# Side-chain changes in a minibinder against a bacterial DNA polymerase

The target is a bacterial DNA-directed DNA polymerase, possibly a single domain of it.

Target sequence: MRRQALALIEVAVVRDPGQGYELSLSYPSSGARALIPLCTFIEEWLRDLGAIVSGAGDRVFNFDERSHLQELVARTSIRGPEIVLALTEVEQARELARGNVNPQLIINGLVRNLRRRLIAT

Starting binder sequence: MSVEDELLEEFLETALELYALYKETGDKFHRKVAIKAVIQAAKILGGKVSKKEAEELLIKYVSKNGDYKKQAKKLLKELKKIAKKQNQ

Backbone model:
């Protein structure tokens, strides 16, 4: 699930929205509570991106992917304020999952909102 | 309007955006995923549409001006009517 969370972030920052949408359609139509652990991993990856952006890349939790995350930040020009906003979107998705909202709708909304926060243009 | 309705509008907004992109670029991947999304939105609403019906709805509601929010609301209302009629 840790890698699934990273893949979701990578899909969200790809310019082609079709891949994110196809990802959302790959989720089951029920059992949204299974998304709660996924949200926790997404937050962990976003905090690692925050550490890199603030010059504290030696403190990332996911050390095995530090170089990959550094490349991601360089490619996307993500900044600290965008990561804070992205974390609020993840918390919203967690609350929808607790409410048993359809998982495909949650993932589509999350990918769209992460893109809006992280890529801006 | 419910939270699920708001999410369905976003879901359909994405579908219209991808179908518009297909019309502009010819990329069949975007057509395929847009059609699947309308089929799935109908299913979430308790209804059913074919691939042909889903594409006819996409053609009807796609907007060149990028006003996909308004068109997604109209598409959602039409899908609700279809589902309601099918469940009578």
């Amino acid at each position: 699930m840790r890698r699934q969370a990273l893949a979701l972030i990578e899909v969200a920052v790809v310019r082609d929205p079709g891949q994110g949408y196809e990802l959302s359609l790959s989720y089951p139509s029920s059992g949204a509570r299974a998304l709660i652990p996924l949200c926790t991993f997404i937050e962990e990856w976003l905090r690692d991106l925050g550490a890199i952006v603030s010059g504290a890349g030696d403190r990332v939790f996911n050390f095995d992917e530090r170089s990959h995350l550094q490349e991601l930040v360089a490619r996307t020009s993500i900044r600290g304020p965008e990561i804070v906003l992205a974390l609020t979107e993840v918390e919203q998705a967690r609350e929808l999952a607790r409410g048993n909202v359809n998982p495909q709708l949650i993932i589509n909304g999350l990918v769209r909102n992460l893109r809006r926060r992280l890529i801006a243009t | 309007m419910s939270v699920e309705d708001e999410l369905l509008e976003e879901f359909l907004e994405t579908a219209l955006e991808l179908y518009a992109l297909y019309k502009e670029t010819g990329d069949k991947f975007h057509r395929k995923v847009a059609i699947k999304a309308v089929i799935q939105a109908a299913k979430i609403l308790g209804g059913k549409v074919s691939k042909k019906e889903a594409e006819e709805l996409l053609i009807k509601y796609v907007s060149k001006n990028g006003d996909y929010k308004k068109q997604a609301k109209k598409l959602l209302k039409e899908l609700k009517k279809i589902a309601k009629k099918q469940n009578q």

All structures and binding effects described here come from computation, and none has been measured.

## Contacts with target Gln104, Leu105 and Glu22

The first candidate has asparagine in place of binder Gln40, a residue on helix 2 that lies against target Leu25 and Gln104 and hydrogen-bonds to the latter. Put simply, the change is predicted to make the binder stick less tightly, so the starting design remains the parent sequence. Asn40 keeps the hydrogen bond but loses the packing, while binder Phe11 now touches target Gln104. Shorter by a methylene group, asparagine probably cannot both bond and fill the space.

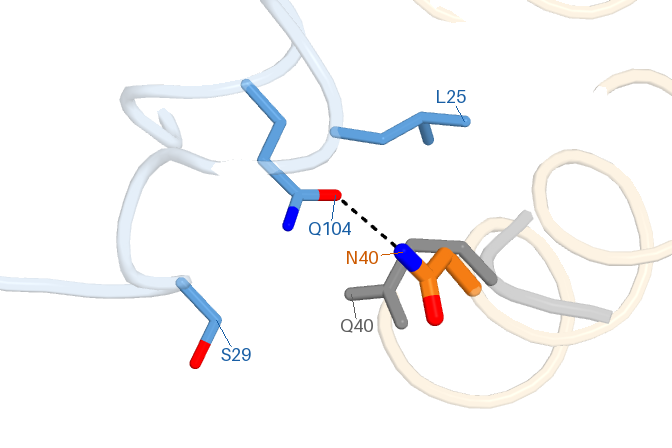
Asparagine (orange) in place of binder Gln40 (gray), with target Leu25, Ser29 and Gln104 in blue. Throughout, dashed lines are the polar contacts of just the one model drawn; the text goes by what most predictions agree on, which may be fewer bonds.

The next candidate combines isoleucine in place of Leu8, on binder helix 1, with threonine in place of Val33, on helix 2. Leu8 rests on target Leu105, and Val33 on target Tyr21 and Glu22. Introduced into the parent sequence, the pair produces a loss in predicted binding and is dropped. Both new residues keep those partners, Thr33 hydrogen-bonds to target Glu22, and binder Lys36 gains a salt bridge to it, but binder Ala15 leaves target Tyr21. The added polar contacts may not repay a poorer hydrophobic fit, though either change could be responsible.

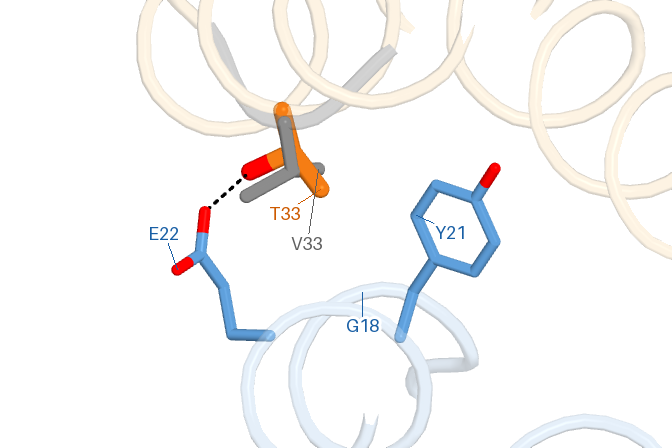
Threonine in place of binder Val33, with target Gly18, Tyr21 and Glu22.

## Helix 1, from target Pro17 to Leu96

Glutamine in place of binder Glu13 comes with lysine in place of binder Leu18. Glu13 forms a salt bridge with target Arg112, while Leu18 covers target Pro17, Gly18 and Tyr21. With the binder modified in these ways, its computed affinity falls sharply, and neither change is kept. No reliable bound arrangement emerges, so the new contacts are unknown. Placing a charge on a largely nonpolar patch is a plausible cause, but its effect cannot be separated from that of the glutamine.

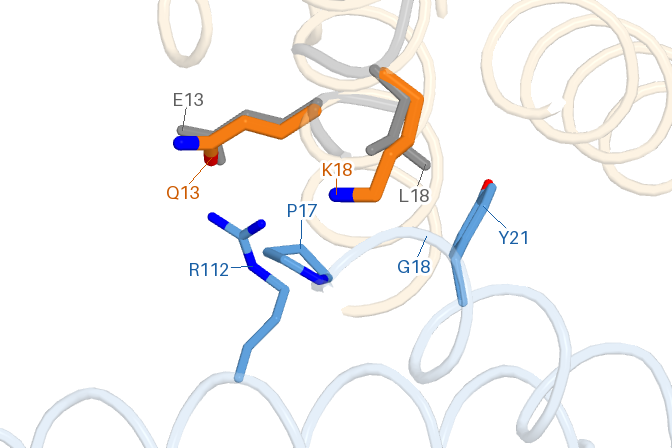
Lysine in place of binder Leu18 and glutamine in place of Glu13, with target Pro17, Gly18, Tyr21 and Arg112.

Another candidate has glutamate in place of binder Leu7, which sits against target Leu96 and Leu105, and serine in place of binder Val33, which meets target Tyr21 and Glu22. The double change severely compromises predicted affinity and is discarded. Glu7 still touches both leucines, and Ser33 trades packing on target Glu22 for a hydrogen bond. Binder Phe11 and Ala15 also lose contacts. A carboxylate among leucines is probably costly because it sheds water without gaining a polar partner, although the smaller serine may contribute.

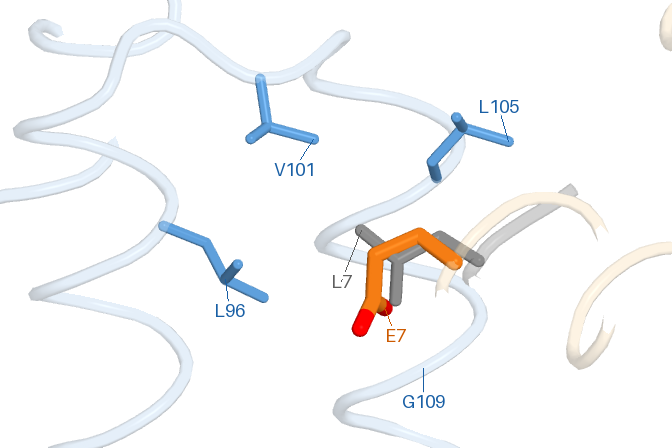
Glutamate in place of binder Leu7, with target Leu96, Val101 and Leu105.

Aspartate in place of binder Leu7 alters the same contact with target Leu96 and Leu105, this time alone. If the binder undergoes this change, the complex is expected to form far less readily, so leucine stays. Asp7 reaches target Leu105 but not Leu96. With no second change involved, the result suggests that this hydrophobic patch is poorly served by a short, charged side chain.

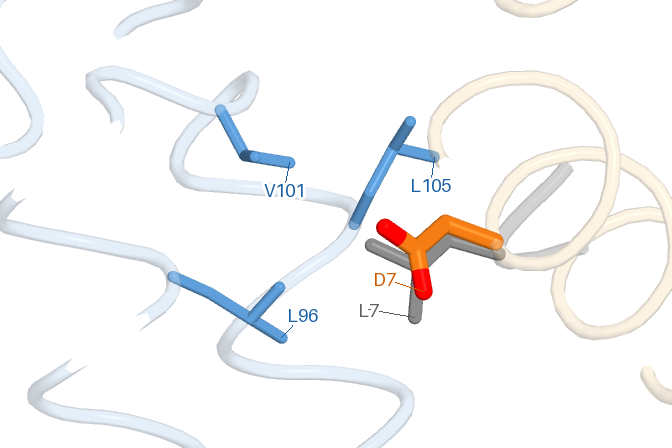
Aspartate in place of binder Leu7, with target Leu96, Val101 and Leu105.

## Around target Gly18, Tyr21 and Asn108

Near the start of binder helix 2, isoleucine in place of Phe29 removes a ring that lies over target Gly18 and Glu22. In short, the modelled binder holds the target much less tightly, and the parent sequence stands. Ile29 makes no lasting contact with the target. Glycine leaves the target backbone exposed, and in this parent sequence the shorter, branched side chain may be unable to reach that shallow surface.

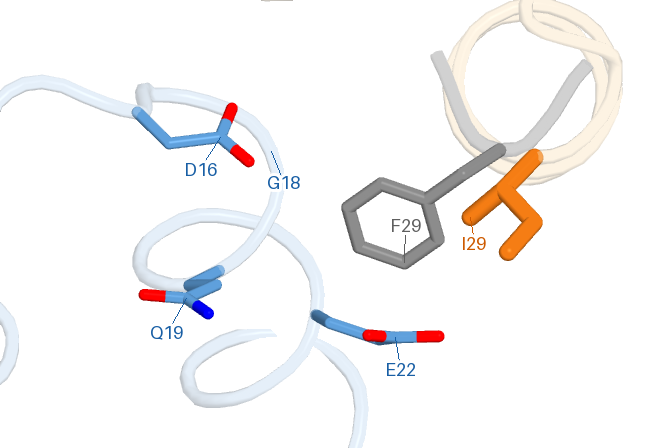
Isoleucine in place of binder Phe29, with target Asp16, Gly18, Gln19 and Glu22.

Aspartate in place of binder Thr14 alters a helix 1 residue that touches target Tyr21 and hydrogen-bonds to target Arg112. In the parent sequence, it produces essentially no net change in computed binding and is not adopted. Asp14 stays against the tyrosine, hydrogen-bonds to target Asn108 and forms a salt bridge with the arginine. Binder Glu17 meanwhile loses its own bridge to that arginine, so one ion pair may simply replace another.

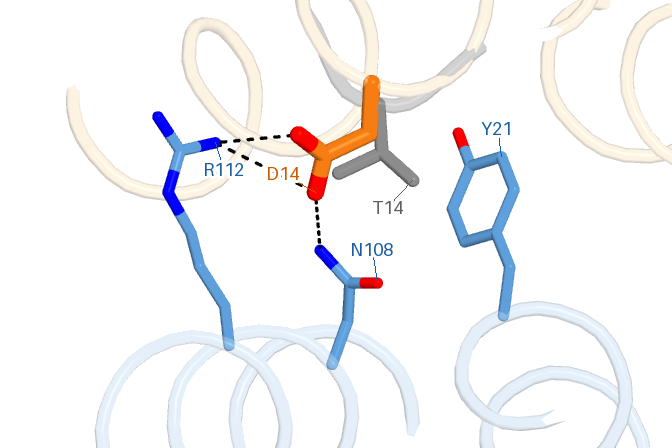
Aspartate in place of binder Thr14, with target Tyr21, Asn108 and Arg112.

One turn earlier, the next candidate has leucine in place of binder Phe11, which contacts target Tyr21, Leu25, Leu105 and Asn108 and hydrogen-bonds to the tyrosine through its backbone. Through this change, predicted affinity rises greatly, and the candidate becomes the parent sequence. Leu11 touches only target Tyr21 and Leu105. Binder Glu13, Leu21 and Lys36 gain packing on target Arg112, Pro17 and Tyr21, respectively, while binder Thr14, Ala15 and Leu18 lose theirs on the tyrosine. These contacts do not readily explain so large a gain. Removing the bulky ring may let the helices settle more comfortably.

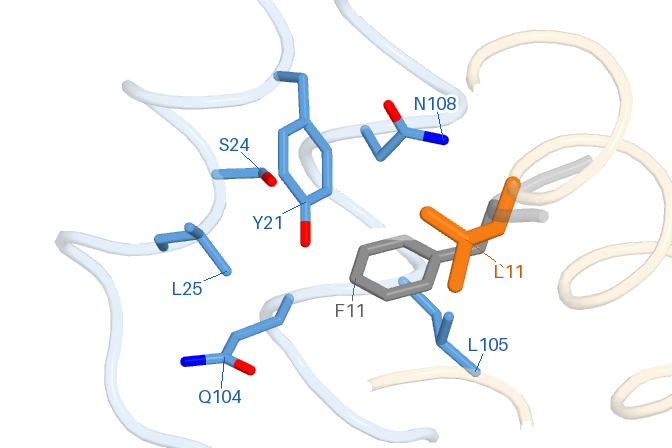
Leucine in place of binder Phe11, with target Tyr21, Leu25, Leu105 and Asn108.

## The surfaces at target Leu96 and Leu25

Phenylalanine in place of binder Leu7 is paired with serine in place of binder Gln40. Leu7 lies against target Leu96 and Leu105, and Gln40 now hydrogen-bonds to target Tyr21 and Gln104 while resting on the tyrosine. Together the changes badly compromise modelled affinity and are set aside. The binder cannot be placed on the target with confidence. The ring may crowd the leucine patch, or serine may be too short for glutamine's bonds, and this candidate cannot distinguish the two.

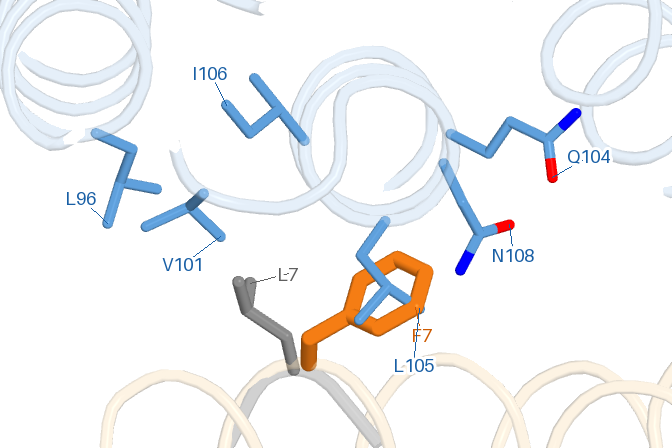
Phenylalanine in place of binder Leu7, overlaid on the earlier design's pose, with target Leu96, Val101, Leu105 and neighbors.

Arginine in place of binder Gln40 changes only the residue that bonds to target Tyr21 and Gln104. If the binder takes this change, its complex is predicted to form much less readily, and glutamine is retained. Arg40 merely grazes target Tyr21, Leu25 and Gln104, and binder Leu21 and Lys36 lose their recently gained packing. Since the shorter asparagine also fares worse, the site appears to suit a neutral amide of glutamine's length.

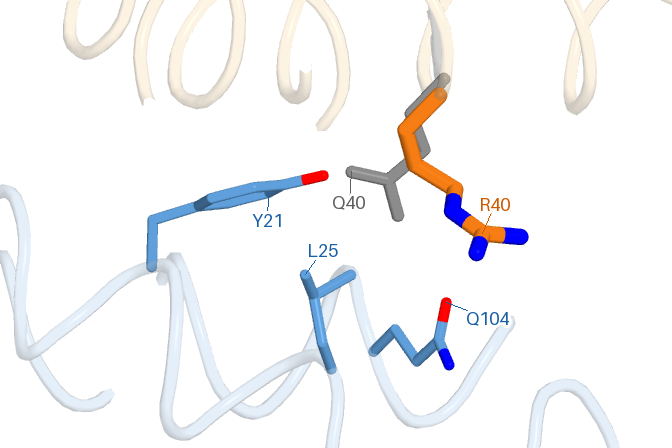
Arginine in place of binder Gln40, with target Tyr21, Leu25 and Gln104.

Serine in place of Val3 alters the beginning of binder helix 1, where valine only brushes target Leu96 and Val101. Put simply, the binder is expected to stick about as before, and the change is not carried forward. Ser3 retains a glancing contact with target Leu96. The position probably buries too little surface for its polarity to matter.

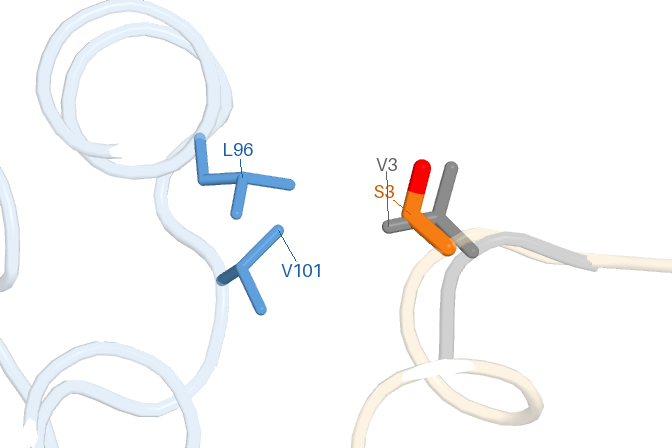
Serine in place of binder Val3, with target Leu96 and Val101.

The next candidate has asparagine in place of binder Thr14 and leucine in place of binder Ala37. Thr14 hydrogen-bonds to target Arg112, and Ala37, on helix 2, touches target Tyr21. Introduced together, they produce a gain in predicted binding, and both join Leu11 in the parent sequence. Asn14 hydrogen-bonds to target Tyr21, Asn108 and Arg112, while Leu37 meets target Leu25. Binder Glu4 also engages target Val101, Asn102 and Leu105, although binder Leu11, Lys36 and Gln40 give up contacts with the tyrosine. An amide that both donates and accepts hydrogen bonds could help, as could the larger hydrophobic side chain, but neither is tested alone.

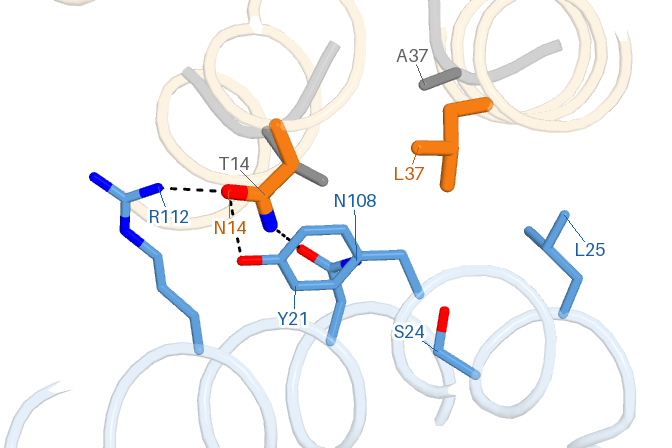
Asparagine in place of binder Thr14 and leucine in place of Ala37, with target Tyr21, Leu25, Asn108 and Arg112.

## Charged sites at target Asp16 and Arg112

Arginine in place of binder Phe29 replaces a ring that now covers target Gly18, Gln19 and Glu22. With the binder so modified, computed affinity holds roughly steady, and phenylalanine stays. Arg29 only skims target Asp16, but binder Val33 shifts from target Tyr21 to Gly18, binder Leu37 picks up the tyrosine, and binder Asp27 is no longer close to the like charge of target Asp16. Repacking and reduced repulsion may offset the missing ring, a compensation that isoleucine apparently lacks in the earlier parent sequence.

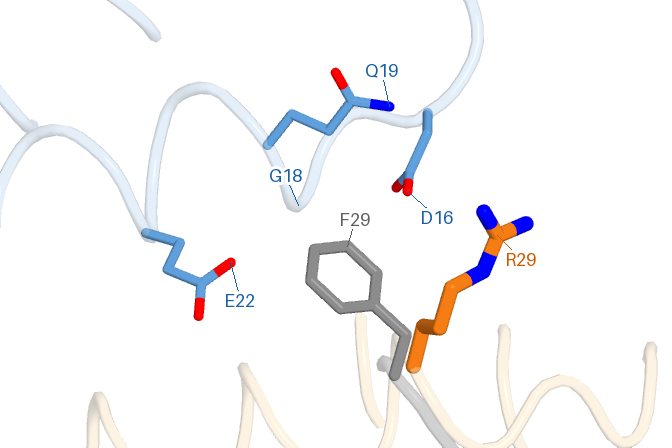
Arginine in place of binder Phe29, with target Asp16, Gly18, Gln19 and Glu22.

Methionine in place of binder Glu13 removes an acid that both lies along target Arg112 and pairs with its charge. The change largely spares predicted affinity but is not kept. Met13 hardly meets the arginine. The salt bridge therefore seems to add little here, as is common for ion pairs that compete with water.

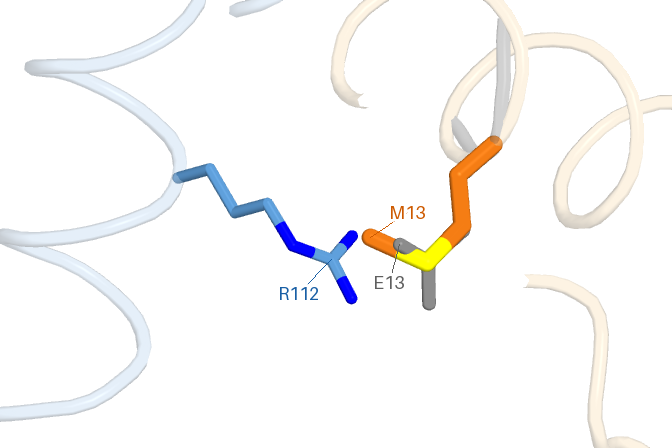
Methionine in place of binder Glu13, with target Arg112.

Asparagine in place of binder Glu10 removes a neighboring acid that also rests on target Arg112. If the binder undergoes this change, the modelled complex forms about as readily, and the parent sequence is unchanged. Asn10 keeps the contact, although binder Glu13 stops packing on the arginine and binder Glu4 lets go of target Val101 and Asn102. A negative charge appears unnecessary at this position.

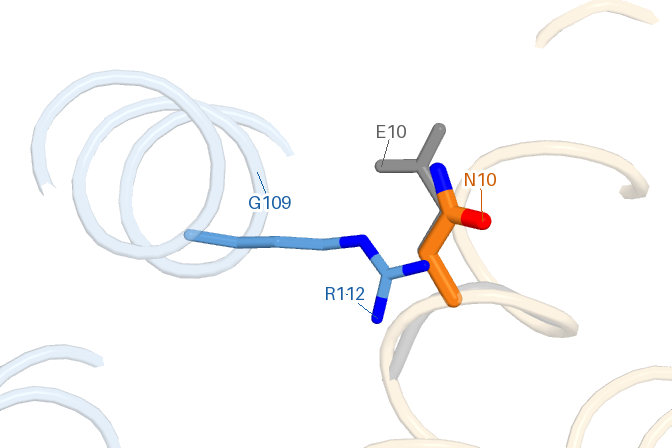
Asparagine in place of binder Glu10, with target Gly109 and Arg112.

## Helix 1 beside target Leu105 and Asn108

Glutamine in place of binder Leu11 alters a residue whose only partner is now target Asn108. In plain terms, the binder is predicted to hold on much as before, and leucine is retained. Gln11 lies against target Leu105 and Asn108, while binder Glu4 slips off target Val101. Taken with the earlier replacement of phenylalanine, this suggests that moderate size matters more here than strict hydrophobicity.

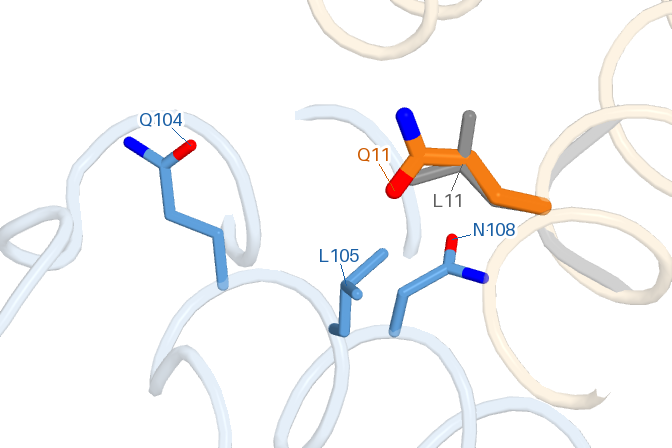
Glutamine in place of binder Leu11, with target Gln104, Leu105 and Asn108.

Arginine in place of binder Glu4 reverses the charge of a residue that touches target Val101 and Leu105 and hydrogen-bonds to the backbone of target Asn102. Placed in the parent sequence, it makes no appreciable difference to computed binding and is not adopted. Arg4 has only a faint contact with target Leu105, while binder Ile44 gains packing on target Asn102. The glutamate's contacts with this target loop seem to be weak or easily replaced.

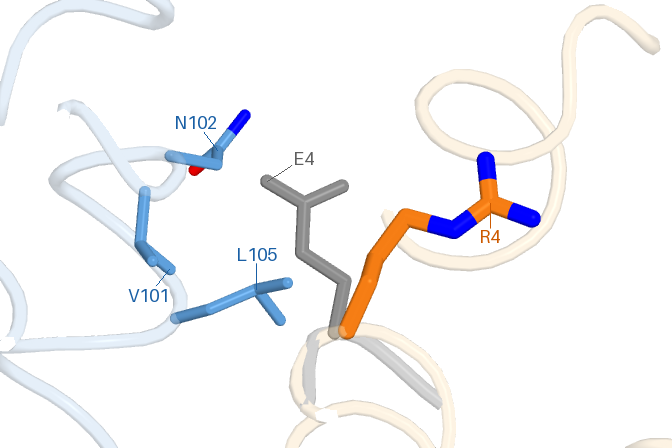
Arginine in place of binder Glu4, with target Val101, Asn102 and Leu105.

Arginine in place of binder Leu11 is combined with valine in place of binder Leu18. Leu11 touches target Asn108, and Leu18 spans target Pro17, Gly18 and Tyr21. Through these changes, expected affinity falls steeply, and both are dropped. Arg11 hydrogen-bonds to target Ser24 and the backbone of target Gln104 and lies against target Leu105 and Asn108, whereas Val18 reaches only the tyrosine. Burying a long, charged side chain may cost more than its bonds return, and uncovering the proline and glycine may also hurt. Their shares of the loss are unresolved.

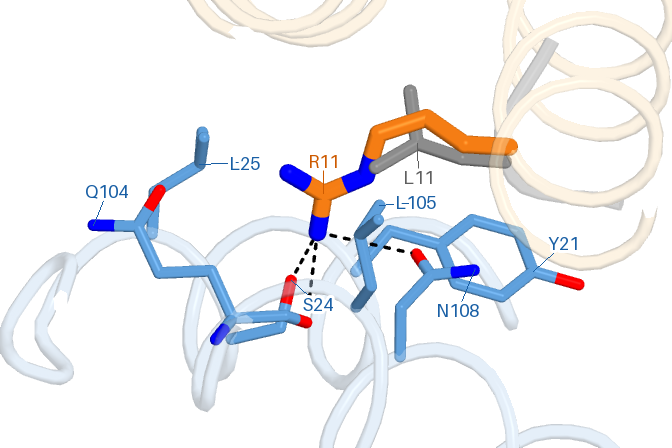
Arginine in place of binder Leu11, with target Ser24, Gln104, Leu105 and Asn108.

Valine in place of binder Leu7 shortens the side chain that bridges target Leu96 and Leu105 while keeping it nonpolar. The change compromises predicted affinity, so the parent sequence stands. Like aspartate, Val7 touches target Leu105 and misses Leu96. Reach thus seems to matter alongside hydrophobicity, and the lack of charge may explain the milder loss, though the parent sequences differ.

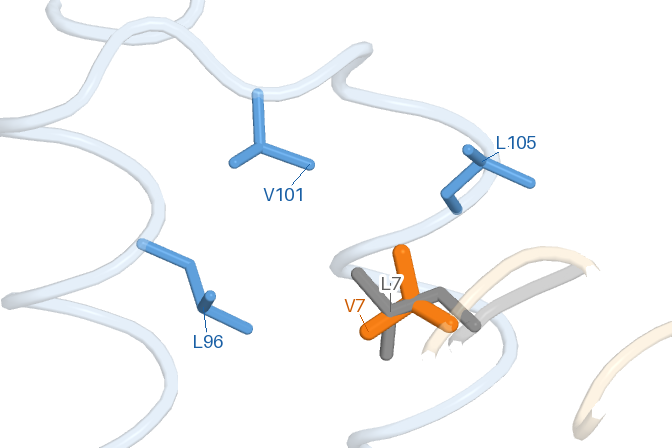
Valine in place of binder Leu7, with target Leu96, Val101 and Leu105.

## The whole interface

The best design has leucine in place of Phe11, asparagine in place of Thr14 and leucine in place of Ala37. It is predicted to bind far better than the starting design, and its interface is modelled with confidence.

Final binder sequence: MSVEDELLEELLENALELYALYKETGDKFHRKVAIKLVIQAAKILGGKVSKKEAEELLIKYVSKNGDYKKQAKKLLKELKKIAKKQNQ

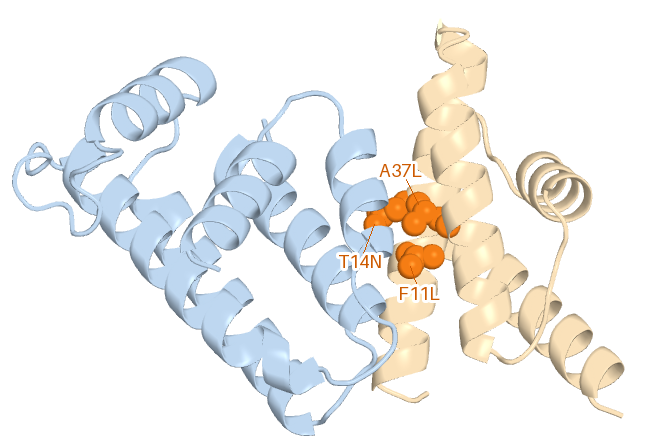
The final complex, with the target in pale blue, the binder in pale orange and side chains that differ from the start as orange spheres.

The predictions favor leucine at binder position 7, spanning target Leu96 and Leu105, and glutamine at position 40, against target Leu25 and Gln104. At binder position 11 they prefer a medium-sized, uncharged residue, either leucine or glutamine. They also favor binder Asn14 and Leu37 as a pair, the first bonding to target Tyr21, Asn108 and Arg112 and the second covering target Leu25. Binder Leu18 and Val33 are best left in place, although they are only ever changed alongside other residues. Position 29 suits phenylalanine and, in the final background, tolerates arginine.

The computed results argue against short or acidic residues at binder position 7, asparagine or arginine at 40, phenylalanine at 11 and isoleucine at 29. Binder positions 3, 4, 10 and 13 each tolerate the single change tried there. Overall, the predictions favor side chains whose length and shape fit this surface, and extra hydrogen bonds or salt bridges alone do not reliably improve a design.